# Fitting a minibinder to 7-carboxy-7-deazaguanine synthase

A phenylalanine on one helix of 7-carboxy-7-deazaguanine synthase sits at the heart of this site, in a nonpolar patch ringed by charged side chains. The starting binder, a 69-residue minibinder, met that patch with its second helix while its first helix reached the rim. All structures and outcomes here came from computer prediction, and real molecules may behave differently.

Target sequence: MQLNICEIFYSLQGESSFTGLPCIFIRLSGCNLACSWCDTEYANTESHPMTIDQILKKTLSYNCNLVEITGGEPLLQDGTPVLISALLDKNYQVLLETNGSKSIKNISLDCIKIMDIKCPSSNESDSFLPENINFLTQQDEIKFVISSRKDYEFAKAIIDTKLRKISPKKIHLSPVFGQISPDAIAGWMIDDNLHARLSLQQHKIIWDPDKRGV

Starting binder: NDDLDELLEELEELDEEEDEAEEEYQEKKAKTKNEKLRRELLEEYHKKAASYMKEEWKILIEYAEKMDQ

Structure prediction before any mutation:
Amino acid sequence: MQLNICEIFYSLQGESSFTGLPCIFIRLSGCNLACSWCDTEYANTESHPMTIDQILKKTLSYNCNLVEITGGEPLLQDGTPVLISALLDKNYQVLLETNGSKSIKNISLDCIKIMDIKCPSSNESDSFLPENINFLTQQDEIKFVISSRKDYEFAKAIIDTKLRKISPKKIHLSPVFGQISPDAIAGWMIDDNLHARLSLQQHKIIWDPDKRGV
Amino acid sequence: NDDLDELLEELEELDEEEDEAEEEYQEKKAKTKNEKLRRELLEEYHKKAASYMKEEWKILIEYAEKMDQ
């Protein structure tokens, strides 16, 4: 059983409720979307086949209990659910970052899903499978990457109509770094009394925004 | 604004249809302990809900486009 891996590295989580915690990142190669502001386009061209055992061995070398599977789009690979189960069997806390264009129905409920719902400015907002919302659990999180007022209004409409059962603590609005100021989004959230979390990409504050492997 | 109000009304109607589908599912589920039947009822409900949600998603995108105007 092999997966196509772009990189495996150890750093601090810069997003989600796990911001600031040491985290192992397993970035899978390949994505089915061409988002306007993708920071990880290199994941489409850098690929190294690795077996599940090779991935686990590398992961164990970091002596860290938190693992995020990300990419590209991890759910493009049929082996991703097997990798998730293998990591869970080793008692890792497992995060899966996905764009939600593939079903999460068969992903273990013990895996925390962080779903990046693409806003209209990405030109990929049509790619999301809305039925994925029905498979979310209380531990899962939603992320909206915002570059404009249009993106904010899209996110707000979804939050108000489809995410009423999701805790505001688990709903993240993240500014596109360099495209929109965080204070604009904060002002909109306050004016609208929107119950969600403004989430900054901590790693872009700590390190050079263009730095890879962090 | 009248166009935005119509879109929000359409979303509300679809949300009501989803709620009705969920209520029907819960009522049928409560009438049986047969696990095979309960799974079939859940799949039927998810299929109906997915249909309504896909329609709502198109409306949400249209709503965002009109807010940009």

The binder's Trp57 lay against the target's Ile117, Phe128, Pro130, Phe154 and Ile158, and hydrogen-bonded to the backbone of Ser125. Leu60, Ile61 and Ala64 of the binder also gathered around Phe154. Each design below was made from, and compared with, the best one so far, called the template. Edited residues are always the binder's, and the partners they touch are the target's.

## Glu18 to Asp, Glu43 to Leu and Asp68 to Asn

Glu18 formed a salt bridge with Lys162, Glu43 formed one with Lys105, and Asp68 rested against Lys150. With all three edited, computed binding went down sharply. The binder could not be placed reliably, so there were no new contacts to read. Removing two negative charges near lysines may have mattered, but no single edit could be blamed. The starting design remained the template.

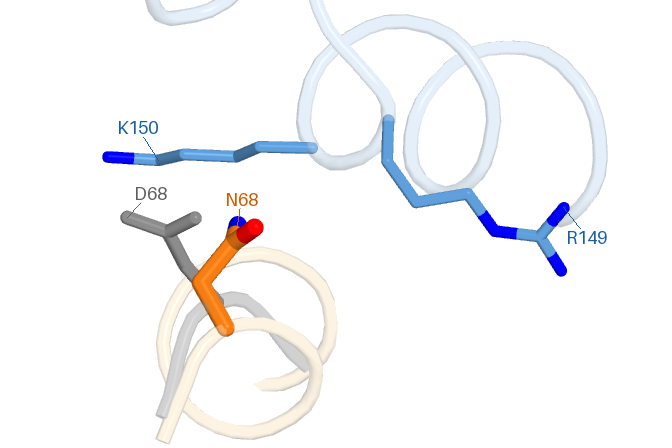
Asp68 to Asn beside the target's Arg149 and Lys150, with the old side chain gray, the new one orange and target residues blue. These views use one predicted model apiece and draw its polar contacts as dashes; the discussion ignores those that don't recur across predictions.

## Glu43 to Leu, Leu60 to Ile and Tyr63 to Phe

This design replaced Glu43, the partner of Lys105, along with Leu60, which touched Phe154, Ala157 and Ile158, and Tyr63, which lay over Ala157. It was a poorer predicted binder and was set aside. Its position on the target was again uncertain. Both designs so far shared Leu43, but that edit was never tested alone, and the altered branching at 60 or the missing hydroxyl at 63 could also have contributed.

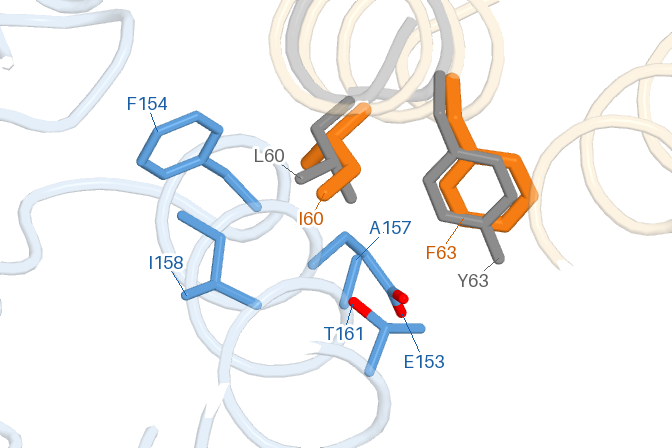
Leu60 to Ile and Tyr63 to Phe, with the target's Glu153, Phe154, Ala157, Ile158 and Thr161.

## Glu18 to Ile

Glu18, on the first helix, shared Lys162 with the binder's Asp15 and Glu56. Changing it alone to isoleucine was predicted to strengthen binding greatly, and this design became the template.

Ile18 had no lasting contact with the target. Elsewhere, the binder's His46 lost touch with Phe135, and its Met53 with Ile133. The contacts therefore did not explain the gain. One possibility is that the edit relieved crowding of negative charge around a lysine that already had other partners.

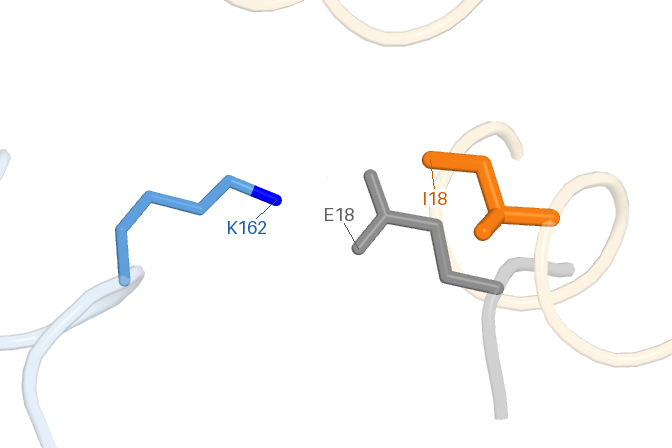
Glu18 to Ile, shown with the target's Lys162.

## Glu65 to Asp

In the new template, Glu65 leaned against Lys150 and formed a salt bridge with it. Shortening it to aspartate was predicted to be harmless, with no clear benefit, so Glu65 stayed. Asp65 kept the salt bridge without the side-by-side packing, and the binder's His46 regained Phe135. Either acid apparently reached this flexible lysine well enough.

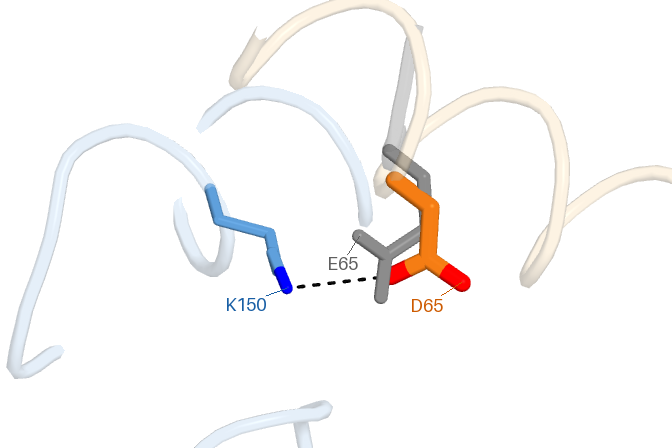
Glu65 to Asp next to the target's Lys150.

## Ile61 to Lys

Ile61 sat between Phe154 and the loop carrying Ser125 and Asp126, touching each of them. A lysine here was computed to be unfavorable and was not kept.

Lys61 still touched Phe154, hydrogen-bonded to Ser125 and made a salt bridge with Asp126, while the binder's His46 again met Phe135. The new polar bonds probably failed to make up for the fit of a compact, branched hydrocarbon. A charged group gives up water to enter such a spot, and a long chain gives up freedom of motion.

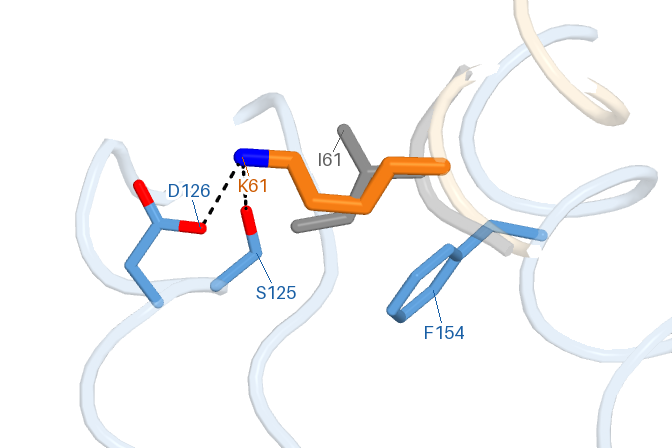
Ile61 to Lys among the target's Ser125, Asp126 and Phe154.

## Met67 to Ala

Met67, near the end of the second helix, lay against Glu153. Trimming it to alanine gave a better predicted binder, which became the template. Ala67 still touched Glu153. The long methionine likely offered little beside a charged residue, whereas alanine favors helix formation and may have let the two helices sit together more easily.

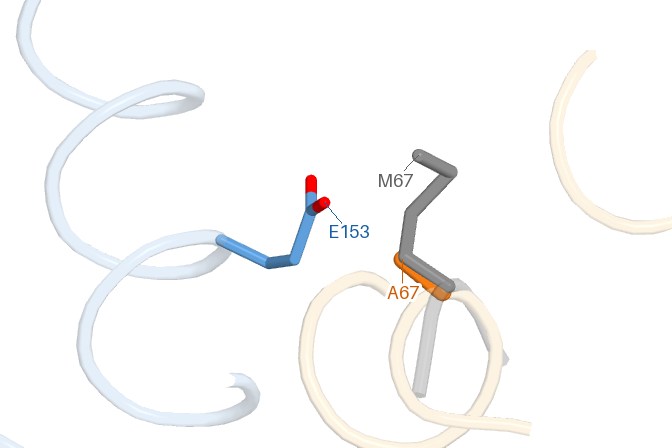
Met67 to Ala opposite the target's Glu153.

## Leu60 to Ala

Leu60 now covered Ala157 and Ile158, one helical turn from the binder's Trp57. When it was cut back to alanine, computed binding fell steeply, and the leucine was retained. No dependable bound arrangement emerged. Leucine's size and shape probably filled a part of the nonpolar patch that a methyl group could not cover.

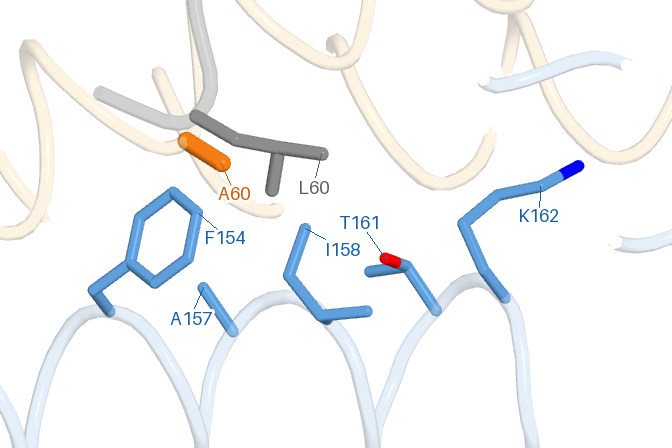
Leu60 to Ala, with the target's Phe154, Ala157, Ile158, Thr161 and Lys162.

## Leu7 to Phe

Leu7, early in the first helix, made no consistent contact with the target. Enlarging it to phenylalanine was predicted to weaken binding, and the template stood. The ring did reach Ala157, and the binder's Leu11 came against Thr161, so the contacts alone gave no reason for the loss. The added bulk may have disturbed the binder's Leu60 and Tyr63, which already lay over Ala157.

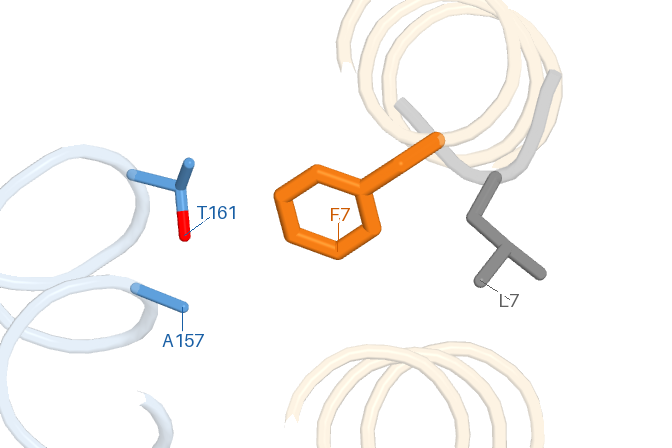
Leu7 to Phe near the target's Ala157 and Thr161.

## Asp15 to Glu

Asp15 held the first helix's remaining salt bridge to Lys162. Lengthening it by one methylene was predicted to be harmful, so the aspartate stayed. Glu15 made the same bridge, which left the cause unclear. Perhaps the shorter acid held that geometry with less strain or less loss of mobility.

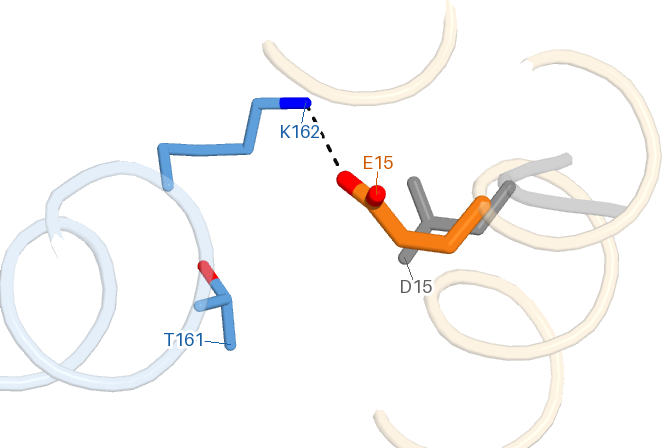
Asp15 to Glu beside the target's Thr161 and Lys162.

## Ala50 to Glu, Ile61 to Val and Glu65 to Thr

Ala50 faced Glu131, Ile61 spanned Ser125, Asp126 and Phe154, and Glu65 paired with Lys150. Editing them together produced a much poorer predicted binder, which was dropped.

Glu50 brought its negative charge close to that of Glu131. Val61 kept Phe154 but no longer reached the loop, and Thr65 offered Lys150 a hydrogen bond in place of a salt bridge. The binder's Ala64 picked up Glu153 and its Asp68 picked up Arg149. Charge repulsion, lost packing and the lost ion pair were all plausible costs, but they could not be separated.

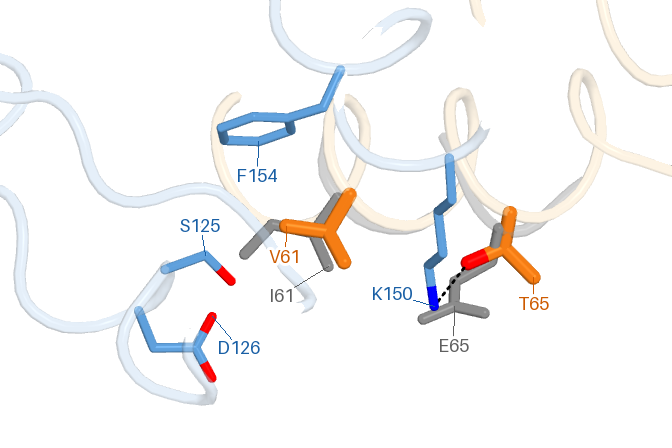
Ile61 to Val and Glu65 to Thr, with the target's Ser125, Asp126, Lys150 and Phe154.

## Ile18 to Tyr, Ile61 to Met and Ala67 to Gln

Ile18 had no regular partner on the target, Ile61 lay between the loop and Phe154, and Ala67 touched Glu153. This combination was computed to be strongly unfavorable and went no further. The prediction gave no trustworthy placement for the binder. Each new side chain was longer than the old one, so crowding was a possible cause, though where it arose could not be told.

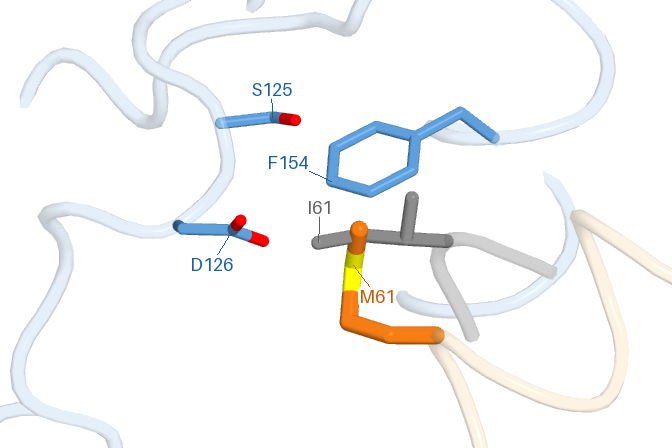
Ile61 to Met, shown with the target's Ser125, Asp126 and Phe154.

## Asp15 to Glu, Met53 to Leu and Tyr63 to Leu

Asp15 bridged to Lys162, Met53 lay across Pro130 and Glu131, and Tyr63 covered Ala157. With these replaced, computed binding went down a long way, and the template was unchanged.

Glu15 kept its bridge, Leu53 touched only Pro130, and Leu63 lost steady contact with the target. The binder's Leu60 also left Ala157, though its His46 found Phe135. Glu15 had already been unfavorable in the prediction by itself, and thinner packing around the patch probably added to the cost.

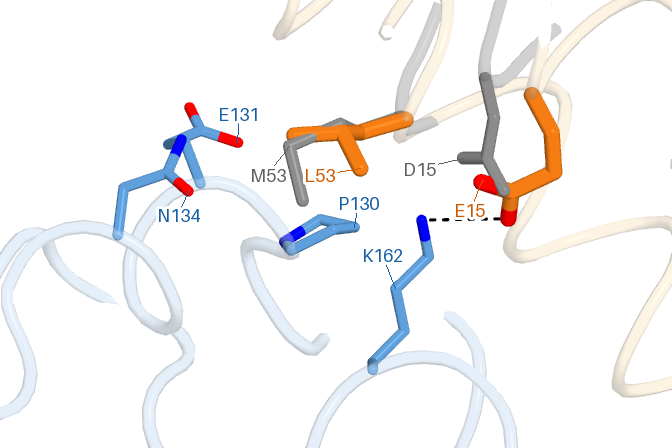
Met53 to Leu and Asp15 to Glu, with the target's Pro130, Glu131, Asn134 and Lys162.

## Ala50 to Arg, Met53 to Asn and Ile61 to Tyr

Ala50 and Met53 both met Glu131, with Met53 also on Pro130, while Ile61 occupied its niche by Phe154. These edits together were predicted to weaken binding severely, and none was kept.

Arg50 touched Glu131 without forming a salt bridge, and Asn53 retained only Pro130. Tyr61 left Ser125, Asp126 and Phe154 for Pro120 and Lys150, and the binder's Trp57 gained Ile133. The tyrosine seemed too large for the niche, although the other edits may have shared the blame.

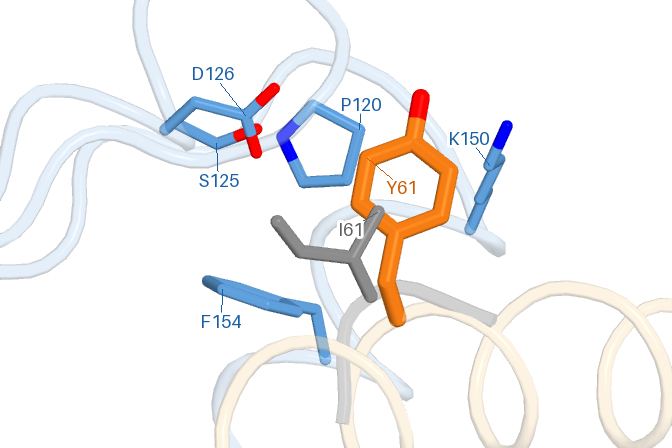
Ile61 to Tyr among the target's Pro120, Ser125, Asp126, Lys150 and Phe154.

## His46 to Glu, Lys54 to His and Glu56 to Gln

His46 only grazed Lys105, Lys54 formed a salt bridge with Glu131, and Glu56 formed one with Lys162. Changing all three was predicted to be helpful, and this design became the template.

Glu46 made a salt bridge with Lys105. His54 laid its ring against Leu129 and Pro130 while hydrogen-bonding to Glu131, and Gln56 hydrogen-bonded to Lys162. The gain might have come from the new ion pair, the added packing or a further easing of negative charge around Lys162. No design isolated any of them.

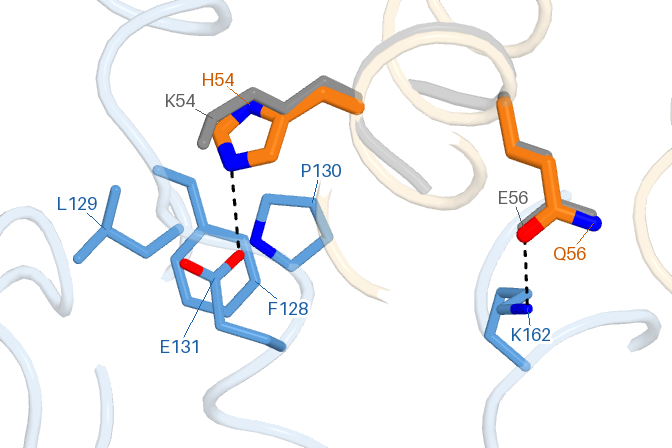
Lys54 to His and Glu56 to Gln, with the target's Phe128, Leu129, Pro130, Glu131 and Lys162.

## Leu11 to Ile

Leu11 on the first helix rested against Thr161 in this template. Swapping it for isoleucine left computed binding essentially unchanged, and the leucine stayed. Ile11 just brushed Thr161, while the binder's Gln56 settled more closely against Lys162. This peripheral spot apparently tolerated either shape.

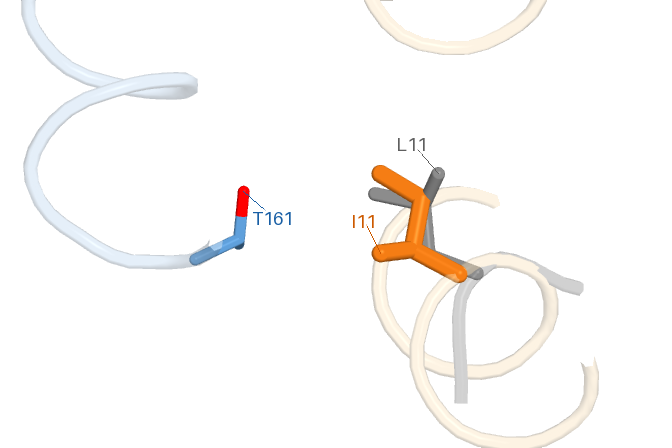
Leu11 to Ile next to the target's Thr161.

## The final design

The best design carried Glu18 to Ile, Met67 to Ala, His46 to Glu, Lys54 to His and Glu56 to Gln. It was a far better predicted binder than the starting one, and its interface was modelled with confidence.

Final binder: NDDLDELLEELEELDEEIDEAEEEYQEKKAKTKNEKLRRELLEEYEKKAASYMHEQWKILIEYAEKADQ

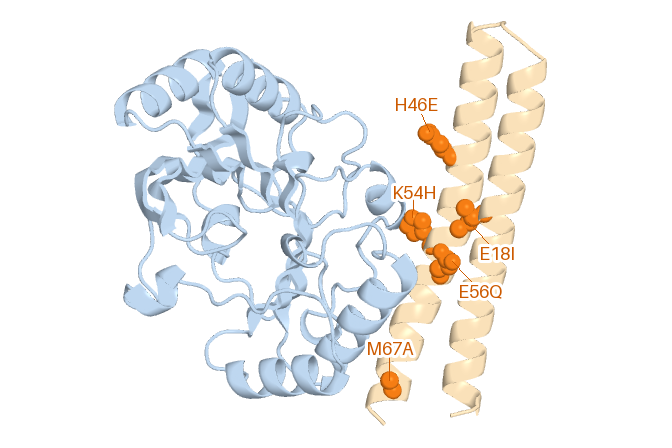
The final complex, with the target pale blue, the binder pale orange and the side chains that differ from the start as orange spheres.

## What this target wants

The predictions favored a closely fitted nonpolar core on the binder's second helix. Trp57 was never edited, but its place among the target's Ile117, Phe128, Pro130, Phe154 and Ile158 suggested an anchor. Position 60 favored leucine over Ala157 and Ile158, and position 61 favored isoleucine between Phe154 and the Ser125 loop. Alanine suited position 67. Ala50, Met53 and Tyr63 also seemed worth keeping, though they were only changed alongside other residues.

At the rim, the predictions favored a short acid at 15 for the target's Lys162 and either acid at 65 for Lys150, with isoleucine preferred to glutamate at 18. Glu46 facing Lys105, His54 against Leu129 and Pro130, and neutral Gln56 by Lys162 were favored as a set.

The predictions argued against hollowing out position 60, placing lysine at 61 or adding an aromatic ring at 7. Less certainly, they argued against an acid at 50 facing the target's Glu131 and against crowding acids around its Lys162. New contacts and salt bridges counted for less, it seemed, than side chains whose size and shape fitted the site.